The starting design was a 64-residue minibinder built from two helices and directed against the tail completion protein gp17 from Coriobacteriia, whose sequence here may represent only one domain. The design had no reliably predicted position on the target, so none of its residues could be assigned a binding partner.

Target sequence: MAHLNVQADLIGYLRSKLPKACSVGVSVPAKATPPYVTVRREGGRYLDRLRDRAGLGIYVWAKSELEASELADEVAGYMAELAFSAGYDDIAMESMRSDPDPDSRYPRWYLSYSIICHKQPKE

Starting design: MITDKEYQKEGYKLFQESNKTLAEKLEEHIKENGSLSFDEGNKILRRVRKEYLKKVKKLEKKLR

Predicted structure:
């Protein structure tokens, strides 16, 4: 529950912050041109009785390396803002790097996050 | 002594209280200083969460 909700929550959040022309989803759109962003859960670990740790990967594509790095910076800024919201115990960036996509001619950057989520008690 | 179910419920309540404190502290900082940098916000966040975790640890000692 917490891990899947985090992925959907981040997609909705980034859609609300990024320009309309920038597609955000779980996978690359079939016929889209950049910019586009994917958000996928990359694992999860039980942390304790109250909390889970979710690994999240974010890929960004753009038409040029400069534009891709700028989009990555913009996403990183929005993720930093999200850390101050009431939704999560912690949001920590683990890496941010240029990560060329062998299946695309468009430059790609990768950001990874460790997010600590509080479980909601069952009623 | 408390059950795991009670621990879960009280732990979430402590988290919600921590979130309220965070919002209050961030707003207070902005009111007093006119702005809030990322570093300043992160410092407040870490302090607030540290206090929450202390309370959770005390609560955990009551588990059966």
């Amino acid at each position: 529950m917490a891990h899947l909700n985090v992925q959907a929550d981040l997609i909705g959040y980034l859609r609300s912050k990024l320009p309309k022309a920038c597609s955000v989803g779980v996978s690359v759109p079939a016929k889209a041109t950049p910019p586009y962003v994917t958000v996928r859960r990359e694992g999860g670990r039980y942390l304790d009785r109250l909390r889970d740790r979710a690994g999240l990967g974010i890929y960004v594509w753009a038409k040029s390396e400069l534009e891709a790095s700028e989009l990555a910076d913009e996403v990183a800024g929005y993720m930093a803002e999200l850390a101050f919201s009431a939704g999560y115990d912690d949001i920590a960036m683990e890496s941010m790097r240029s990560d060329p996509d062998p299946d695309s001619r468009y430059p790609r950057w990768y950001l990874s996050y460790s997010i600590i989520c509080h479980k909601q008690p069952k009623e | 002594m408390i059950t795991d179910k009670e621990y879960q419920k009280e732990g979430y309540k402590l988290f919600q209280e921590s979130n309220k404190t965070l919002a209050e502290k961030l707003e207070e900082h902005i009111k007093e200083n006119g702005s809030l940098s990322f570093d300043e916000g992160n410092k407040i966040l870490r302090r607030v969460r540290k206090e929450y975790l202390k309370k959770v640890k005390k609560l955990e000692k009551k588990l059966r």

All structures and effects on binding were computed, and none was measured experimentally. Each mutant was made from, and compared with, the best design available at that point, termed the reference. Substitutions always refer to the binder.

## Mutant 1: Q8N/Y52W

Q8N shortened an amide side chain in helix 1, and Y52W enlarged an aromatic ring in helix 2. Neither original residue had a defined contact. The mutant ranked worse than the starting design, and both substitutions were discarded. Its placement remained uncertain, leaving no structural explanation for the decline.

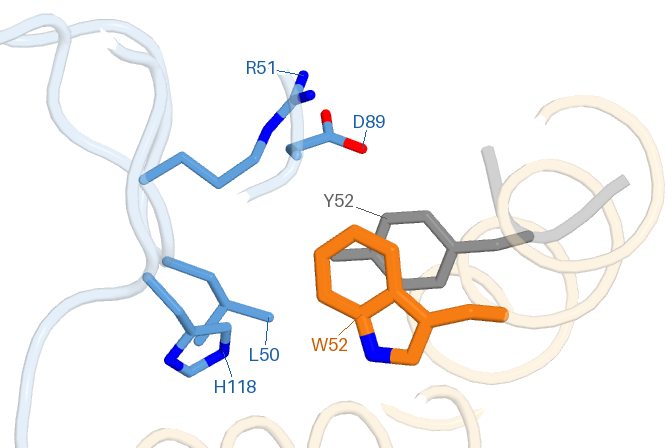
Y52W with target L50, R51, D89 and H118, showing the old side chain in gray, the new one in orange and the target's residues in blue. Dashes in these pictures mark polar contacts in a single prediction; the text follows the consensus of the predictions, so the two can differ.

## Mutant 2: Y12L/F15I

Two aromatic residues of helix 1, neither with a known partner, were replaced by smaller aliphatic ones. The modelled interaction became weaker, and the starting design was retained. The loss of broad ring surfaces may have mattered, but this mutant also lacked a dependable pose against which to check the idea.

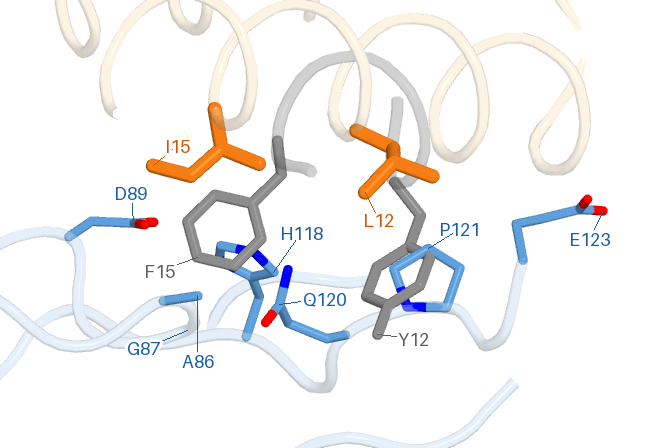
F15I and Y12L with target A86, G87, D89, H118, Q120, P121 and E123.

## Mutant 3: D4W/L26Y

D4W exchanged a negative charge near the start of helix 1 for a bulky ring, and L26Y introduced another ring toward its far end. The original contacts were again undefined. This pair ranked worse and was set aside. The added aromatic surface did not settle the binder on any site.

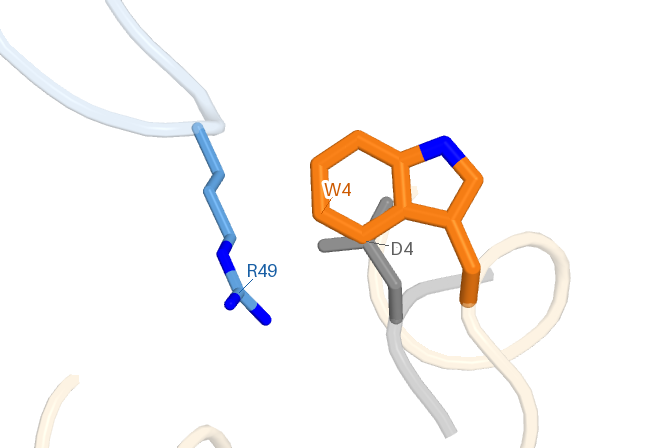
D4W with target R49.

## Mutant 4: F15D/L22K

Charged side chains replaced the hydrophobic F15 and L22 in helix 1, both still without assigned partners. A weaker modelled interaction resulted, so the reference was unchanged. Charges are costly to bury, which may have contributed, although no reliable complex emerged to show whether either was buried.

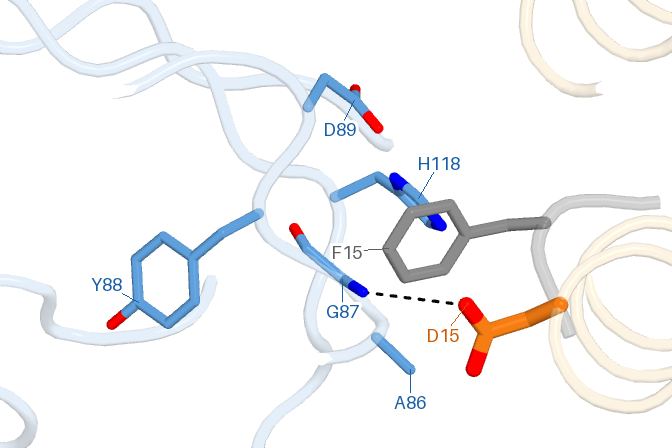
F15D with target A86, G87, Y88, D89 and H118.

## Mutant 5: Q8E/L45R

Q8E placed a negative charge in helix 1 and L45R a positive charge in helix 2, at positions with no established contacts. The mutant ranked better and became the reference, with both substitutions carried forward.

The binder now adopted a defined pose. Its E8 lay against target M1 and L50. Its R45 packed against the helical target residues A83 and F84, hydrogen bonded to the backbone of target D89 and formed a salt bridge with target D90. Arginine plausibly suited this junction of helix and strand because its hydrocarbon stem can cover a nonpolar surface while its charged tip reaches polar groups beyond. This mutant alone could not apportion credit between the two substitutions.

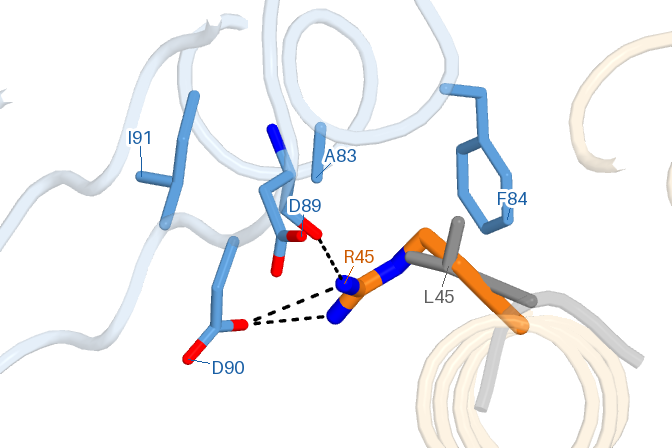
L45R with target A83, F84, D89, D90 and I91.

## Mutant 6: L53M

In helix 2, L53 only grazed R51, a strand residue of the target. Replacing it with methionine strengthened the modelled interaction, and L53M was incorporated into the reference. M53 packed against target R51, probably because its longer, unbranched side chain could reach a surface that leucine fell just short of. Although arginine is charged, its stem and flat end group both offer surfaces for such packing.

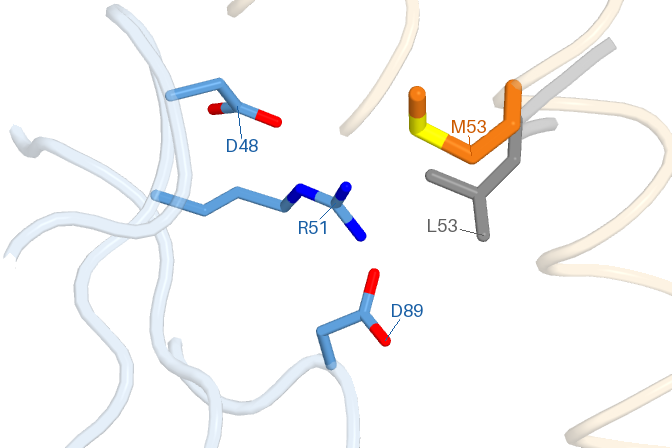
L53M with target D48, R51 and D89.

## Mutant 7: N19D

Binder N19, in helix 1, rested on the target loop residue A86 and hydrogen bonded to its backbone. Aspartate preserved the shape of the side chain while adding a negative charge. The mutant ranked far worse and was not kept.

D19 lost the hydrogen bond and only brushed target A86 and G87. A new salt bridge between binder R49 and target D89 did not compensate. Unlike asparagine, a charged aspartate cannot donate a hydrogen bond, so in this setting it probably carried the cost of a charge at the interface without an adequate partner.

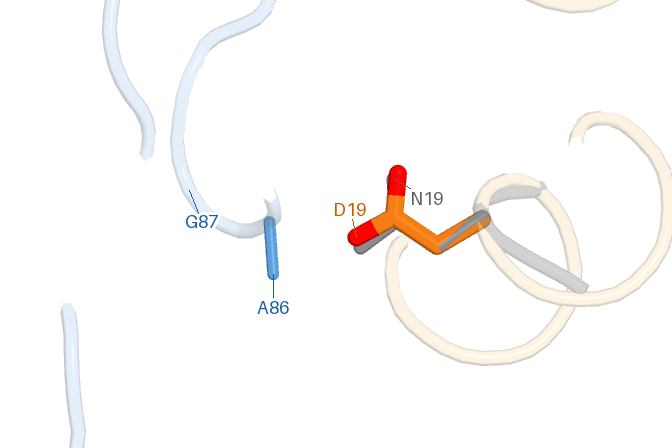
N19D with target A86 and G87.

## Mutant 8: E8R/N19A/R46L

E8R reversed the charge of a residue that packed against target M1 and L50 and, in the current reference, formed salt bridges with target R49 and K119. N19A removed the amide bonded to the target A86 backbone, and R46L removed a helix 2 arginine paired with target D90. The modelled interaction was much weaker, and the mutant was rejected.

No defined pose survived. Repulsion between binder R8 and the basic target residues was a reasonable suspect, but the other two substitutions also deleted polar interactions and could have been equally responsible.

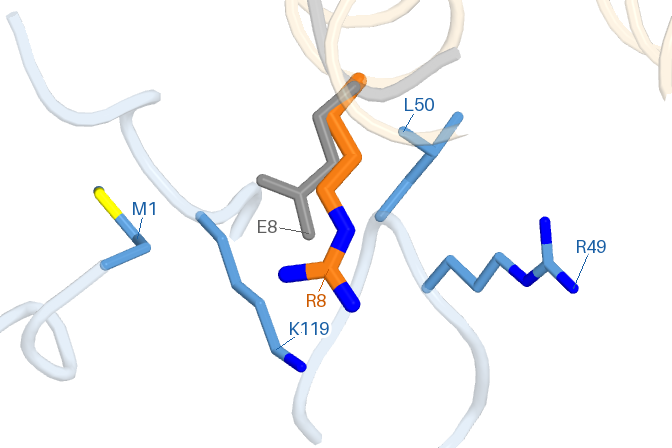
E8R with target M1, R49, L50 and K119.

## Mutant 9: E8D/F15W/R49I

E8D shortened the acid that reached target R49 and K119. F15W enlarged a ring lying against target A86, G87, D89 and H118. R49I put a branched hydrophobic residue in place of the helix 2 arginine that hydrogen bonded to the target Y88 backbone and packed against target D89. Together they ranked far worse, and none was retained.

The binder could no longer be placed with confidence. Shorter reach at position 8, crowding at 15 and a missing hydrogen bond donor at 49 were all possible causes.

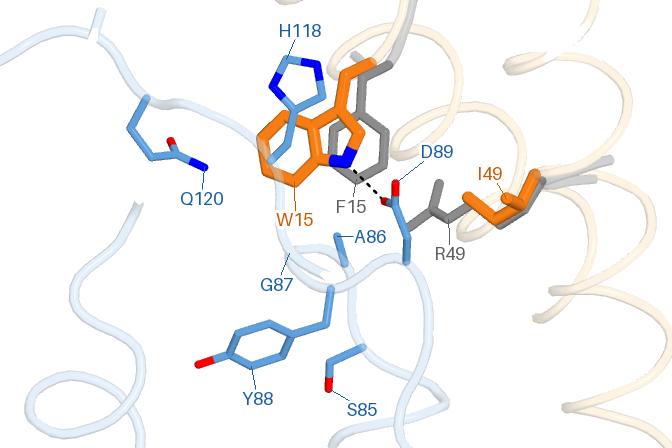
F15W and R49I with target S85, A86, G87, Y88, D89, H118 and Q120.

## Mutant 10: F15L

Leucine alone replaced binder F15, whose ring spanned the target loop at A86 and G87 and the strand residues D89 and H118. The modelled interaction weakened sharply, and phenylalanine stayed. The mutant had no dependable pose, suggesting that hydrophobicity was insufficient here and that the size and flat shape of the phenyl ring mattered. The earlier isoleucine, aspartate and tryptophan variants were consistent with this, although each had carried other substitutions.

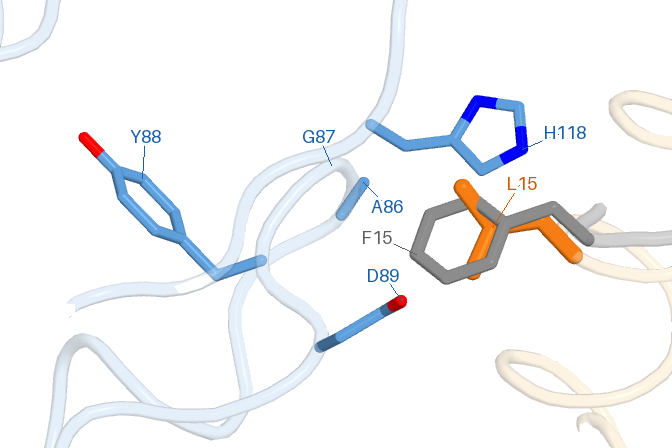
F15L with target A86, G87, Y88, D89 and H118.

## Mutant 11: R45L

R45L restored the starting residue, removing the arginine that contacted target A83, F84, the D89 backbone and D90. The reversion ranked far worse, so R45 was preserved.

L45 still packed against target A83 and F84, and binder L22 gained contact with target F84, but the hydrogen bond and salt bridge disappeared. Because the nonpolar contacts persisted, the value of R45 most likely lay in its polar tip. This mutant also showed that R45 mattered in its own right, with E8 held constant.

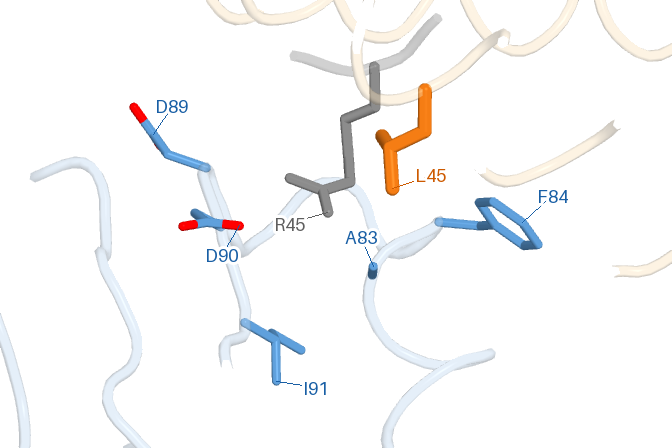
R45L with target A83, F84, D89, D90 and I91.

## Mutant 12: Y12M/R45K

Y12M replaced a ring that packed against target M1, H118 and P121 with a flexible chain. R45K kept the positive charge facing target D90 but changed the group that bonded to the target D89 backbone. A large drop in predicted binding followed, and the reference stood.

The pose became uncertain. Lysine may have been unable to bridge both partners as the wider guanidinium group of arginine did, but the loss of the tyrosine could also have explained the result.

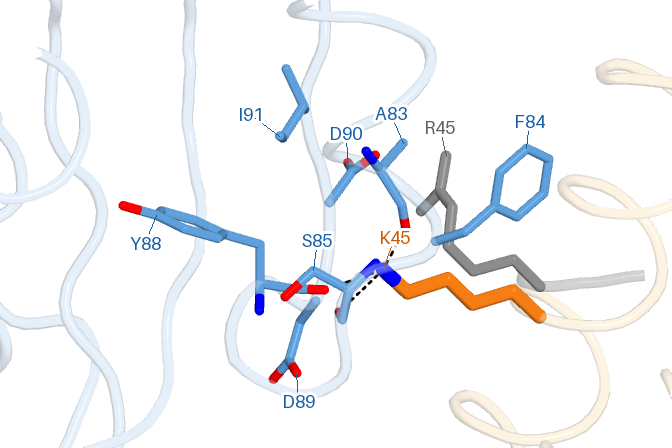
R45K with target A83, F84, S85, Y88, D89, D90 and I91.

## Mutant 13: Y12P

Proline was introduced within helix 1 in place of Y12, the residue lying against target M1, H118 and P121. The mutant ranked far worse and was dropped, having lost any reliable placement. Proline offers little packing surface and lacks the backbone NH needed for helical hydrogen bonding, so it may have both removed contacts and distorted the helix carrying binder E8 and F15.

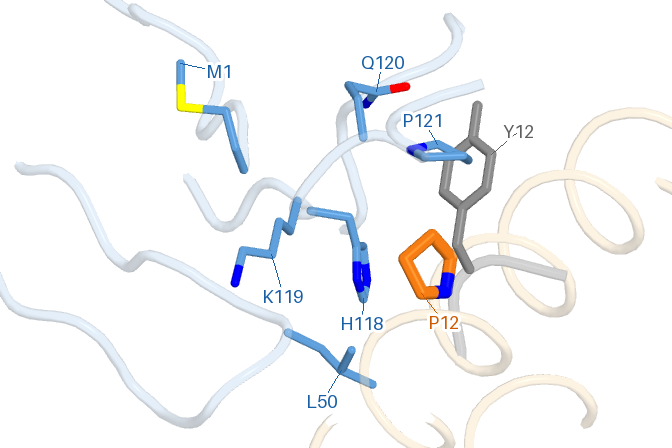
Y12P with target M1, L50, H118, K119, Q120 and P121.

## Mutant 14: F38L

F38, near the beginning of helix 2, packed against A80 in a target helix. With leucine in its place, the modelled interaction grew stronger, and this mutant became the reference. L38 kept the contact with target A80 and added one with target F84, a helical turn away. The smaller side chain probably fitted between these two nonpolar residues more readily than a rigid ring.

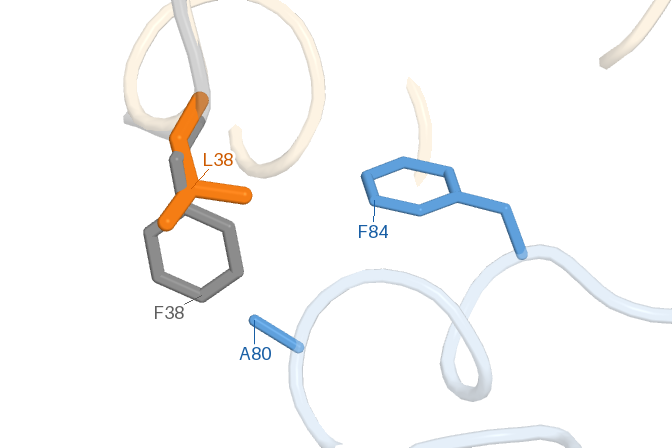
F38L with target A80 and F84.

## Mutant 15: N19D/R46K

N19D again removed the amide bonded to the target A86 backbone, this time alongside R46K. In the current reference, binder R46 had no persistent contact with the target. The pair ranked far worse and was discarded.

K46 likewise found no stable partner. D19 still packed against target A86, but its hydrogen bond shifted to the backbone of target G87, and binder E8 lost its salt bridge with target K119. These changes pointed to position 19 as the likelier cause, without excluding an effect of the lysine.

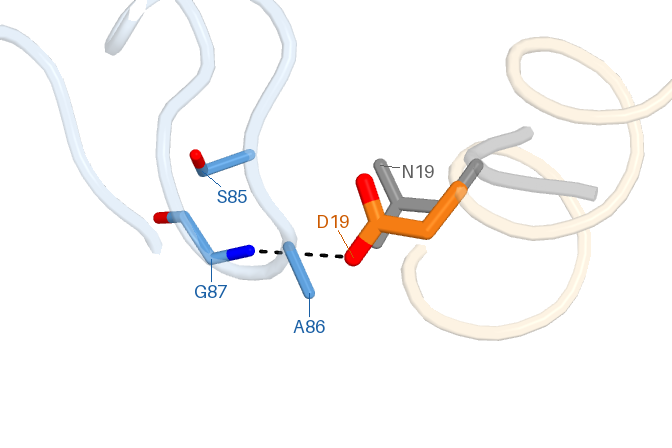
N19D with target S85, A86 and G87.

## Mutant 16: N19D

N19D was next made alone in the reference containing L38, where N19 retained its packing and hydrogen bond at target A86. The modelled interaction was far weaker, and asparagine was kept. D19 again lay against target A86 and bonded to the target G87 backbone. R46K was therefore unnecessary for a large decline, and the replacement hydrogen bond apparently did not offset the cost of the charge in these surroundings.

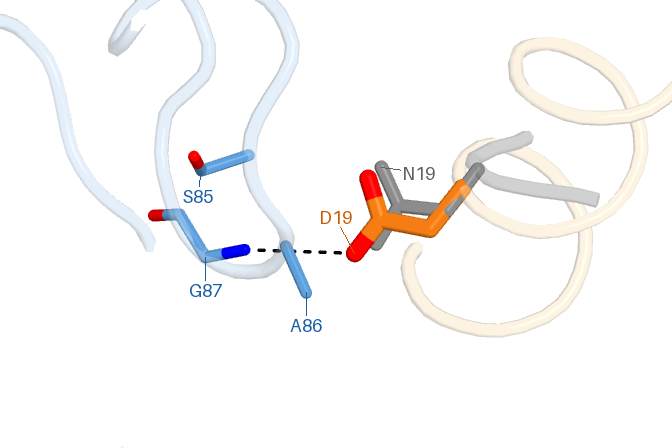
N19D with target S85, A86 and G87.

## Mutant 17: R49K

Binder R49 hydrogen bonded to the target Y88 backbone and packed against target D89. The change to lysine conserved its positive charge. This mutant ranked far worse, leaving the reference in place. No trustworthy pose remained, so contacts could not explain the loss, but charge alone evidently did not reproduce the role of arginine in this background.

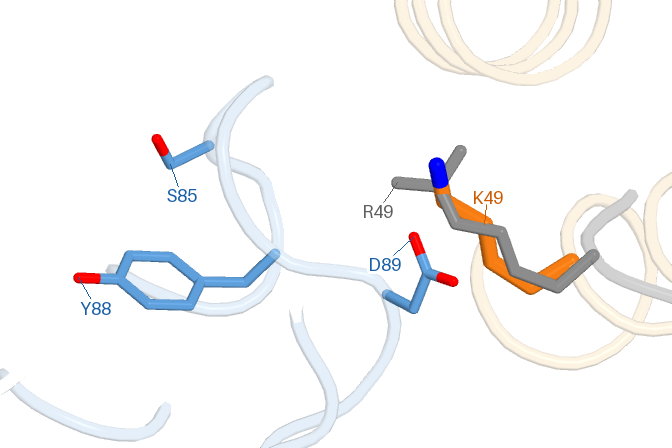
R49K with target S85, Y88 and D89.

## Mutant 18: N19D/R49K/Y52G

N19D and R49K altered the residues bonded to the backbones of target A86 and Y88, respectively. Y52G removed the helix 2 tyrosine side chain that hydrogen bonded to target H118. The triple mutant ranked better and became the reference, although two of its substitutions had each been strongly unfavorable alone.

G52 had no lasting contact with the target. D19 packed against target A86 and hydrogen bonded to both the target G87 backbone and target H118, despite lying near the like charge of target D89. K49 kept the bond to the target Y88 backbone and formed a salt bridge with target D89. In helix 1, F15 moved away from target G87 and D89 onto target L50 and R51, while Y12 exchanged target H118 for K119.

Removing the tyrosine may have freed target H118 to partner D19 and made room for repacking, while K49 may have eased the repulsion between the two aspartates. Y52G was never tested alone, however, so the gain could be assigned only to the combination.

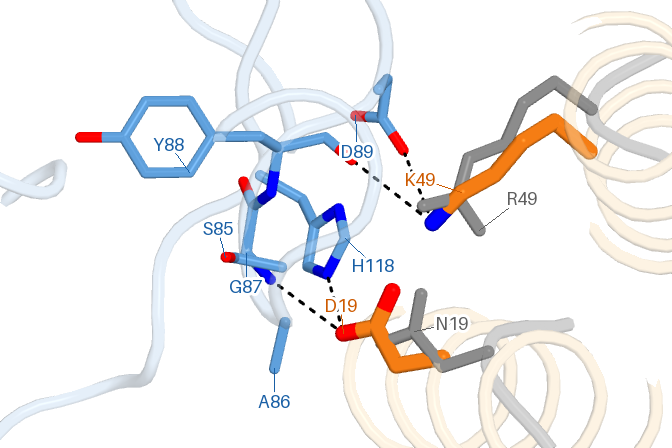
N19D and R49K with target S85, A86, G87, Y88, D89 and H118.

## The final design and the preferences of the target

Mutant 18 was the best design overall. It carried Q8E/N19D/F38L/L45R/R49K/Y52G/L53M, ranked far better than the starting design and had a confidently predicted interface.

Final design: MITDKEYEKEGYKLFQESDKTLAEKLEEHIKENGSLSLDEGNKIRRRVKKEGMKKVKKLEKKLR

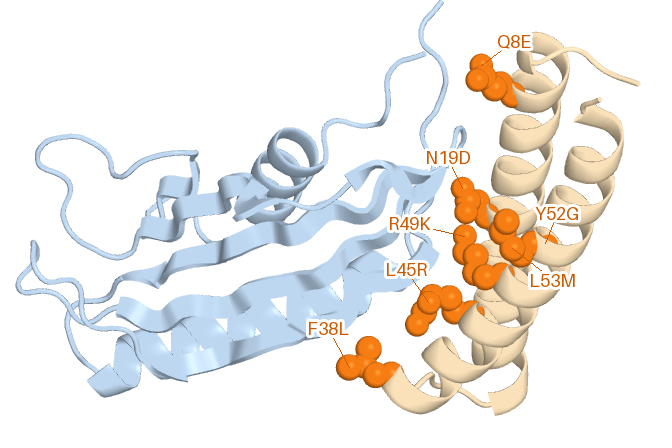
The whole final complex, with the target in pale blue, the binder in pale orange and side chains differing from the start as orange spheres.

The predictions favored a binder that covered two largely nonpolar patches and made polar contacts between them. On the helical patch, target F84 was surrounded by binder L22, L26, L38, N42 and R45, with leucine preferred to phenylalanine at position 38 beside target A80. On the other patch, binder Y7, E8, Y12 and F15 gathered around target L50, flanked by a salt bridge from binder D4 to target R49 and by methionine at 53 against target R51. No mutant that replaced Y12 or F15 ranked better, and the acidic E8 was retained, although its individual contribution was never isolated.

Between the patches, the predictions favored arginine at binder position 45, reaching the target D89 backbone and D90, and a basic hydrogen bond donor at 49, facing target Y88 and D89. Positions 19, 49 and 52 were best treated as a unit: N19 and R49 were preferred alongside Y52, whereas D19 and K49 were favored only together and with G52. The clearest changes to avoid were leucine at 15 or 45, proline at 12, and N19D or R49K made in isolation.